Designing a minibinder for a Bosea beta/gamma crystallin

The starting design is a 69-residue helical minibinder set against a beta/gamma crystallin from Bosea, possibly just one domain of that protein.

Starting design: DPPMNDAQFEQVRKEVLEKIKKNKLDKDPEMQEMYAAFVEQGRALPPSQRRAFVKSFIRIVRGPTGLFQ

Target: MIKAIYALMLLLAGAQLAQAQFVQPRLNVNAGKATPIRSFFNCQTDAIQAVSGTASHGSISTRQVTQYRCGNRTQRAVVADYTRHPGYRGPDEAFIYWGGNAQIRVHLNVQ

Here is the predicted structure of the unmutated complex.
């Protein structure tokens, strides 16, 4: 009885964890300086979105820039920069979203 | 959602690539990496998981790039 309940809980947890999602490529970052990790732009509207994020072993900051993207030399964008916590090296995970929802999980290797 | 076999996934891949090219993002390094990862992961998934996987990719790129709007 108890073993069957435990096995069912494991199956349900596994099913939740097995749901396929796109995993973004890992990004290598050097320790020290703020490093750009993702750009946010809209090719159709040139609109700027509110962007924010967190990291487990660092912080996310943002800046507005003009980039050459979408065939547009003056495409407005927001860049998310990563800065590690002092002394940290190794894997990290950042969670960045725009429009008030979590939308991107970024995997980092802090070198 | 019905499962997506290999032929159906390759059709989706072509449609994704066409959207990328139409928006002139095919030479964008971030998009190149995202597209390559999308193709690799999608081909490796069982048919039953591919539709959710494709939806998640579209969600991730739609906001930042305006693709698929």
């Amino acid at each position: 009885m108890i073993k069957a309940i435990y096995a069912l809980m494991l199956l349900l947890a596994g099913a939740q964890l097995a749901q396929a999602q796109f995993v973004q490529p890992r990004l290598n970052v050097n320790a020290g300086k703020a490093t750009p990790i993702r750009s946010f732009f809209n090719c159709q509207t040139d609109a700027i979105q509110a962007v924010s994020g967190t990291a487990s072993h660092g912080s996310i900051s943002t800046r507005q820039v003009t980039q050459y993207r979408c065939g547009n030399r003056t495409q407005r964008a927001v860049v998310a920069d990563y800065t590690r916590h002092p002394g940290y090296r190794g894997p990290d995970e950042a969670f960045i979203y725009w429009g008030g929802n979590a939308q991107i999980r970024v995997h980092l290797n802090v070198q | 959602d019905p499962p997506m076999n290999d032929a159906q996934f390759e059709q989706v891949r072509k449609e994704v690539l066409e959207k990328i090219k139409k928006n002139k993002l095919d030479k964008d390094p971030e998009m190149q990496e995202m597209y390559a990862a999308f193709v690799e992961q999608g081909r490796a998934l069982p048919p039953s998981q591919r539709r959710a996987f494709v939806k998640s990719f579209i969600r991730i790129v739609r906001g930042p790039t305006g693709l698929f709007q």

The binder's second and third helices surround target F22, using M34, A37, F38, Q41, F53, F57 and I60. Binder P64 and T65 make backbone hydrogen bonds along the target's F41–C43 loop, while binder D28 and E30 form salt bridges with target R69. Every structure and outcome here is computed, and none is measured. Each candidate mutates the binder and is compared with the incumbent, the best design so far.

Problem: What does S56A, in helix 3, do?

Solution: It underperforms in silico. Serine lay against target Q21 and hydrogen-bonded to the target F22 backbone, whereas alanine only grazes target A20. Losing the hydroxyl probably loosens the hold on this loop.

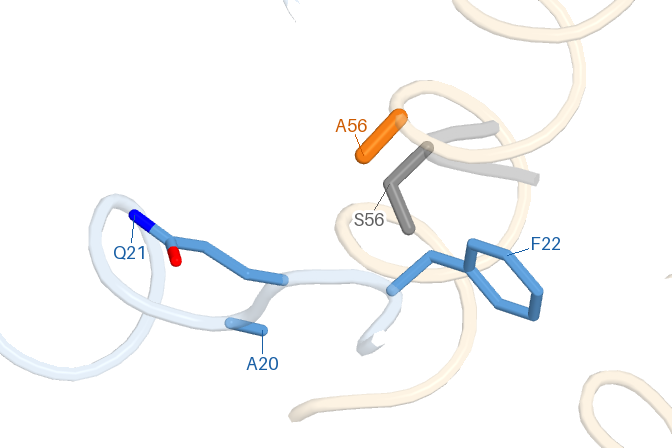
S56A near target A20, Q21 and F22, with the old side chain gray, the new one orange and target residues blue. Here and below, any dashes link polar atoms that lie close in one sampled model; the description keeps to bonds found in a majority of the models.

Problem: How does A37Y/Q41V, in helix 2, fare?

Solution: Computed binding drops sharply. Tyrosine touches target F22 and P25, as alanine did, but valine gives up glutamine's contacts with target F22 and V23, including a hydrogen bond to the V23 backbone. That loss, crowding by the ring, or both could be responsible.

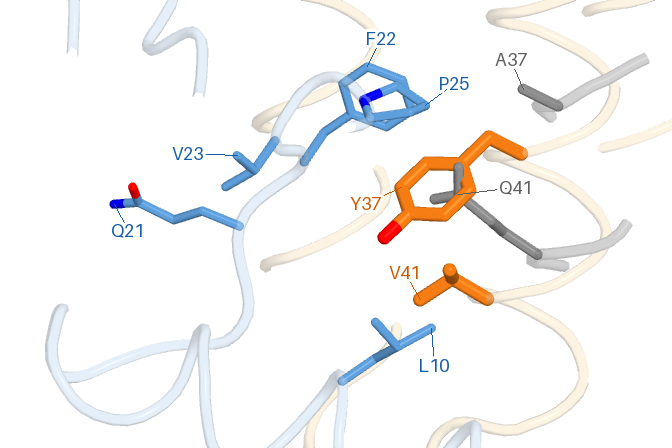
A37Y/Q41V with target F22, V23 and P25.

Problem: What follows from E30Y, in helix 2?

Solution: Computed binding goes down. Glutamate paired with target R69 and hydrogen-bonded to the target S39 backbone. Tyrosine instead leans on and hydrogen-bonds to target R38, apparently a poor trade for the charge pair.

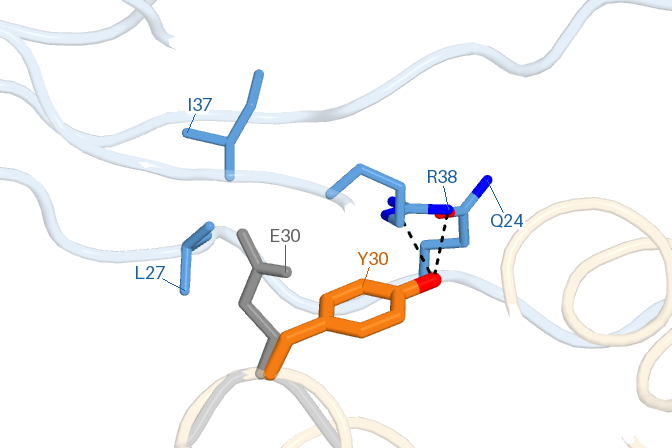
E30Y near target I37 and R38, with the old binder laid onto the new pose.

Problem: What about F38L/A52V, spanning helices 2 and 3?

Solution: This candidate outperforms in silico and becomes the incumbent. Leucine only brushes target F22, where phenylalanine rested against it. Valine skims target Q19, A20 and Q21, where alanine skimmed only A20. Such light contacts do not explain the gain.

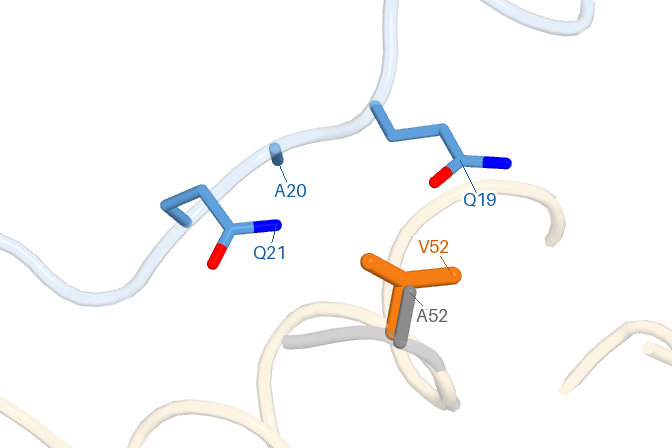
A52V beside target Q19, A20 and Q21.

Problem: How does M34E/L38F, in helix 2, compare?

Solution: Computed binding holds about level, so the incumbent stays. Position 34 exchanges methionine's contacts with target F22 and Q24 for a salt bridge to target R38, and phenylalanine settles back against target F22. Gains and losses may cancel.

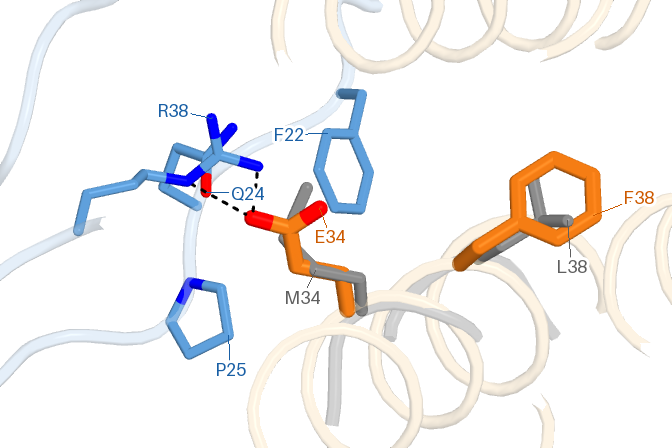
M34E/L38F with target F22, Q24 and R38.

Problem: What happens with Q49W, in the binder's third helix?

Solution: The candidate underperforms in silico. Tryptophan keeps glutamine's contact with target A20 and also reaches target Q16 and L17. Covering more surface is evidently not enough, and the contacts leave the loss unexplained.

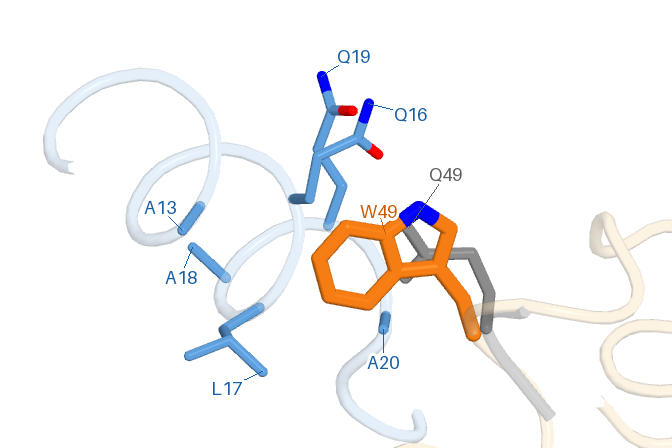
Q49W with target Q16, L17 and A20.

Problem: What does Q49K/F57G, also in helix 3, bring?

Solution: Computed binding falls steeply, and the complex cannot be placed reliably. Binder Q49 had touched target A20, and F57 target F22. Glycine removes that ring and tends to destabilize helices, a plausible cause, though lysine may contribute.

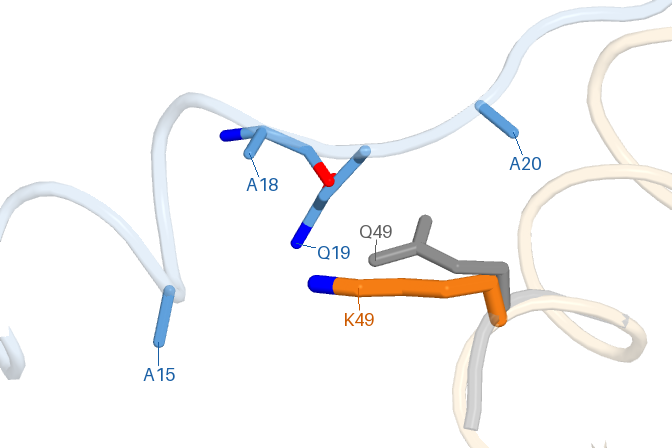
Q49K near target Q19 and A20, with the variant laid onto the earlier design's pose.

Problem: How does L38F fare by itself?

Solution: Computed binding goes down. Both side chains merely graze target F22, so the contacts offer no reason. In this background, the comparison suggests that leucine contributed to the gain from F38L/A52V.

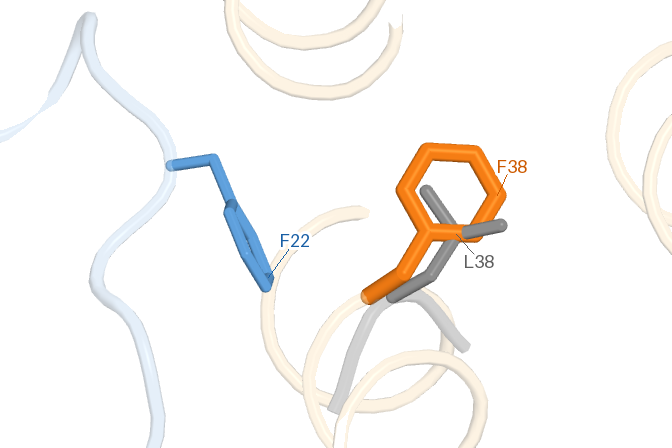
L38F beside target F22.

Problem: What comes of D28L/G63V, in the first connecting loop and helix 3?

Solution: It underperforms badly in silico. Leucine touches target R69 but cannot form aspartate's salt bridge. Valine meets target W98, while glycine's backbone hydrogen bond to target Q49 disappears, as does binder T65's to target F41. Either mutation could be responsible.

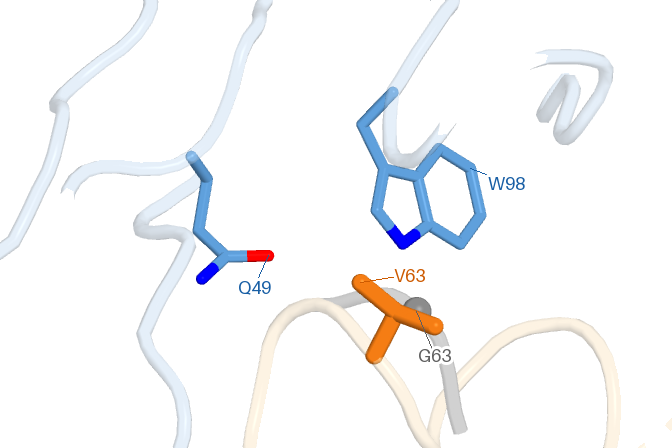
G63V with target Q49 and W98.

Problem: What about L38P/L67S, in helix 2 and the tail?

Solution: Computed binding plunges, leaving no trustworthy arrangement of the complex. The leucines had only brushed target F22 and Q44, respectively. Proline probably disrupts helix 2, although serine's share is unknown.

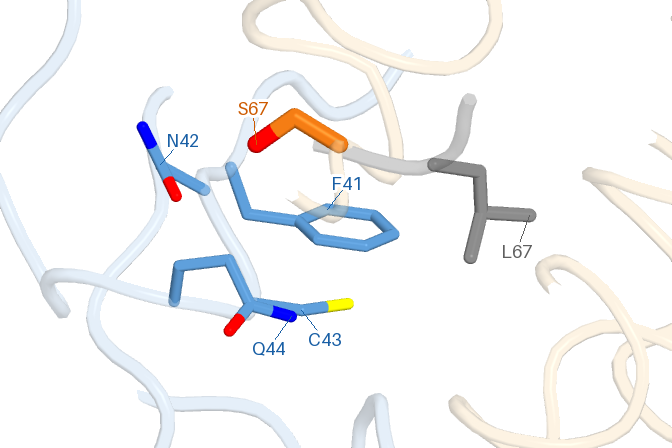
L67S near target C43 and Q44.

Problem: How does S56D/P64L, in helix 3, perform?

Solution: Computed binding goes up, and both mutations enter the incumbent. Aspartate keeps the hydrogen bond to the target F22 backbone and adds side-chain contact with that residue. Leucine loses proline's contact with target W98 but retains target R38, F40 and the backbone bond to F41. Binder R59 switches its hydrogen bond from target Q21 to the Q103 backbone, and binder L67 meets target C43. Neither mutation can be credited alone.

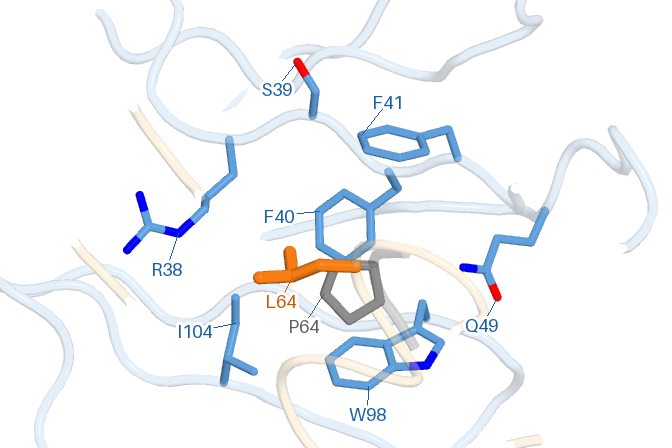
S56D/P64L, showing P64L with target R38, F40, F41 and W98.

Problem: What does L38F do alongside D56 and L64?

Solution: Here it outperforms in silico and is carried forward. Either residue still only grazes target F22, and binder D56 loses its added contact there, so the contacts do not explain the reversal. The preference at position 38 seems to depend on the rest of the binder.

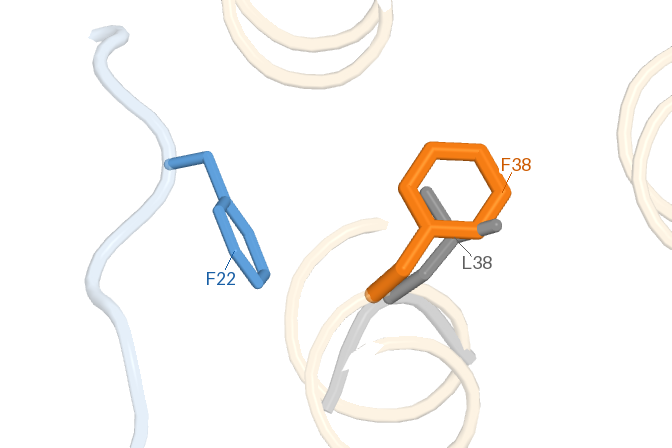
L38F next to target F22.

Problem: What results from K24G/F38Y, in the first connecting loop and helix 2?

Solution: The candidate roughly ties in silico, and the incumbent stands. Glycine gives up most of lysine's contact with target C70 and G71, while tyrosine sits more fully against target F22. The effects may be small or may offset each other.

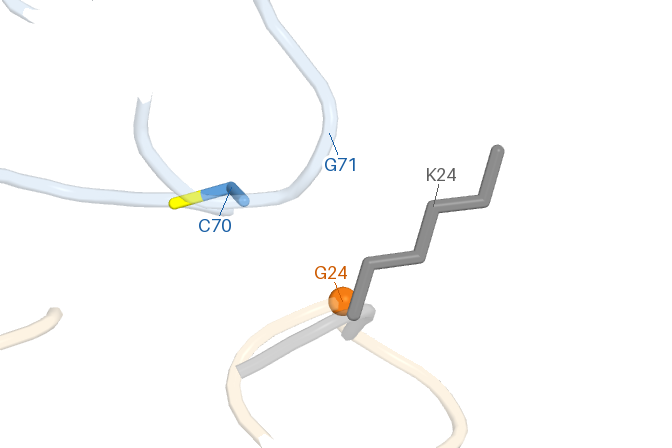
K24G with target C70 and G71.

Problem: How does V52A/L64Q, in helix 3, compare?

Solution: Computed binding is essentially unchanged, and neither mutation is kept. Alanine contacts target Q19, where valine skimmed A20. Glutamine loses target R38 but preserves contact with target F40 and the backbone bond to F41, suggesting that position 64 can accept a polar side chain.

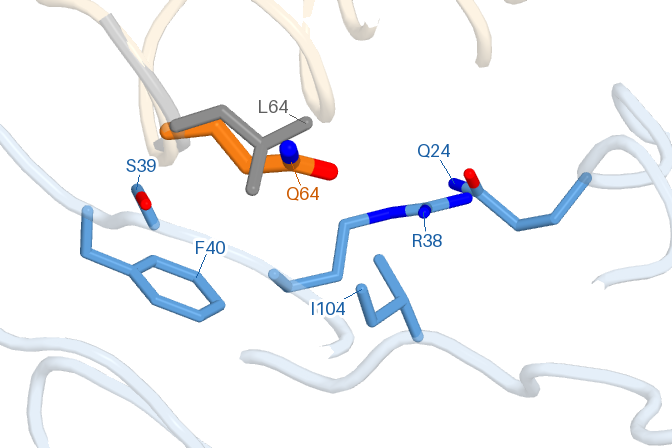
L64Q with target R38 and F40.

Problem: What does G66T, just after helix 3, do?

Solution: Computed binding goes down heavily. Threonine touches and hydrogen-bonds to target N42, but glycine's backbone bond to target F41 is gone. Binder G63 and T65 also lose backbone bonds, to target Q49 and C43 respectively. A branched side chain probably hinders the backbone shape this stretch needs.

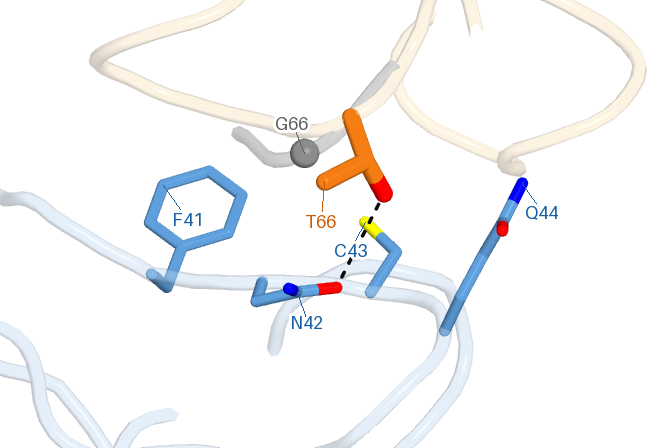
G66T with target F41, N42 and C43.

Problem: What happens with L64F, in helix 3?

Solution: It underperforms by a wide margin in silico. Phenylalanine keeps leucine's contacts with target R38 and F40 and the backbone bond to F41, so no lost partner explains it. The ring may be too bulky for a site that accommodates proline, leucine and glutamine.

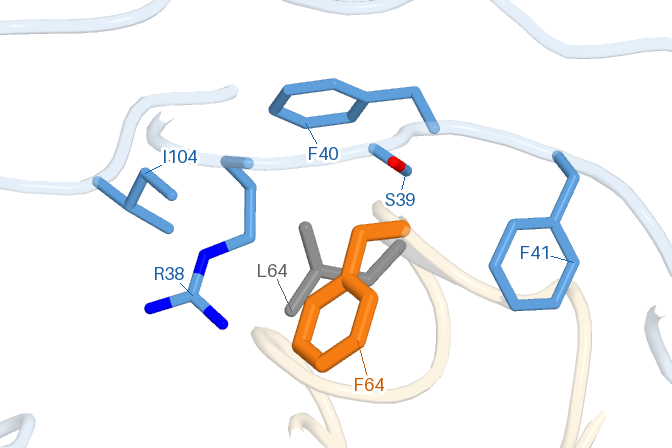
L64F with target R38, F40 and F41.

The best design overall carries A52V/S56D/P64L, with position 38 back to phenylalanine. It far outperforms the start in silico, and its interface is predicted with confidence.

Final design: DPPMNDAQFEQVRKEVLEKIKKNKLDKDPEMQEMYAAFVEQGRALPPSQRRVFVKDFIRIVRGLTGLFQ

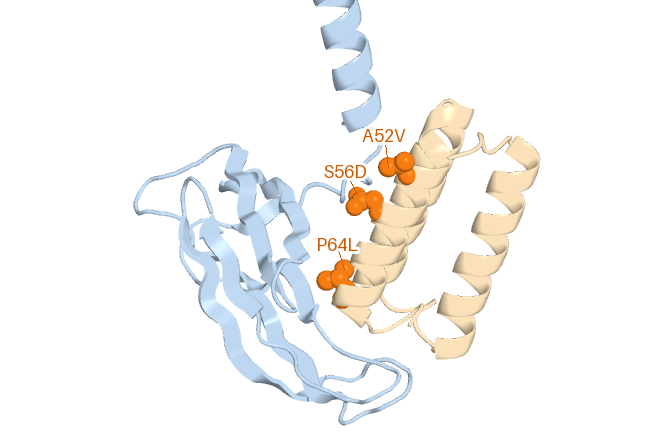
The whole final complex, with the target pale blue, the binder pale orange and side chains that differ from the start as orange spheres.

The predictions favor a binder that encloses target F22 with nonpolar side chains, here M34, A37, F53, F57 and I60, while Q41 and a small hydrogen-bonding residue at 56 hold the adjacent target backbone. They favor acidic residues at binder 28 and 30 facing target R69. They also favor backbone pairing from binder 64–66 to target F41 and C43, with glycine at 63 and 66 and a medium-sized side chain such as leucine at 64. Binder position 38 depends on context, and 24, 34 and 52 appear more forgiving, though they were changed only in pairs.

The predictions count against aromatic replacements at binder 30, 49 and 64, alanine at 56 and threonine at 66. Paired mutations also suggest avoiding bulk at 37 or 63, a short nonpolar residue at 41, and new glycine or proline within the helices flanking target F22.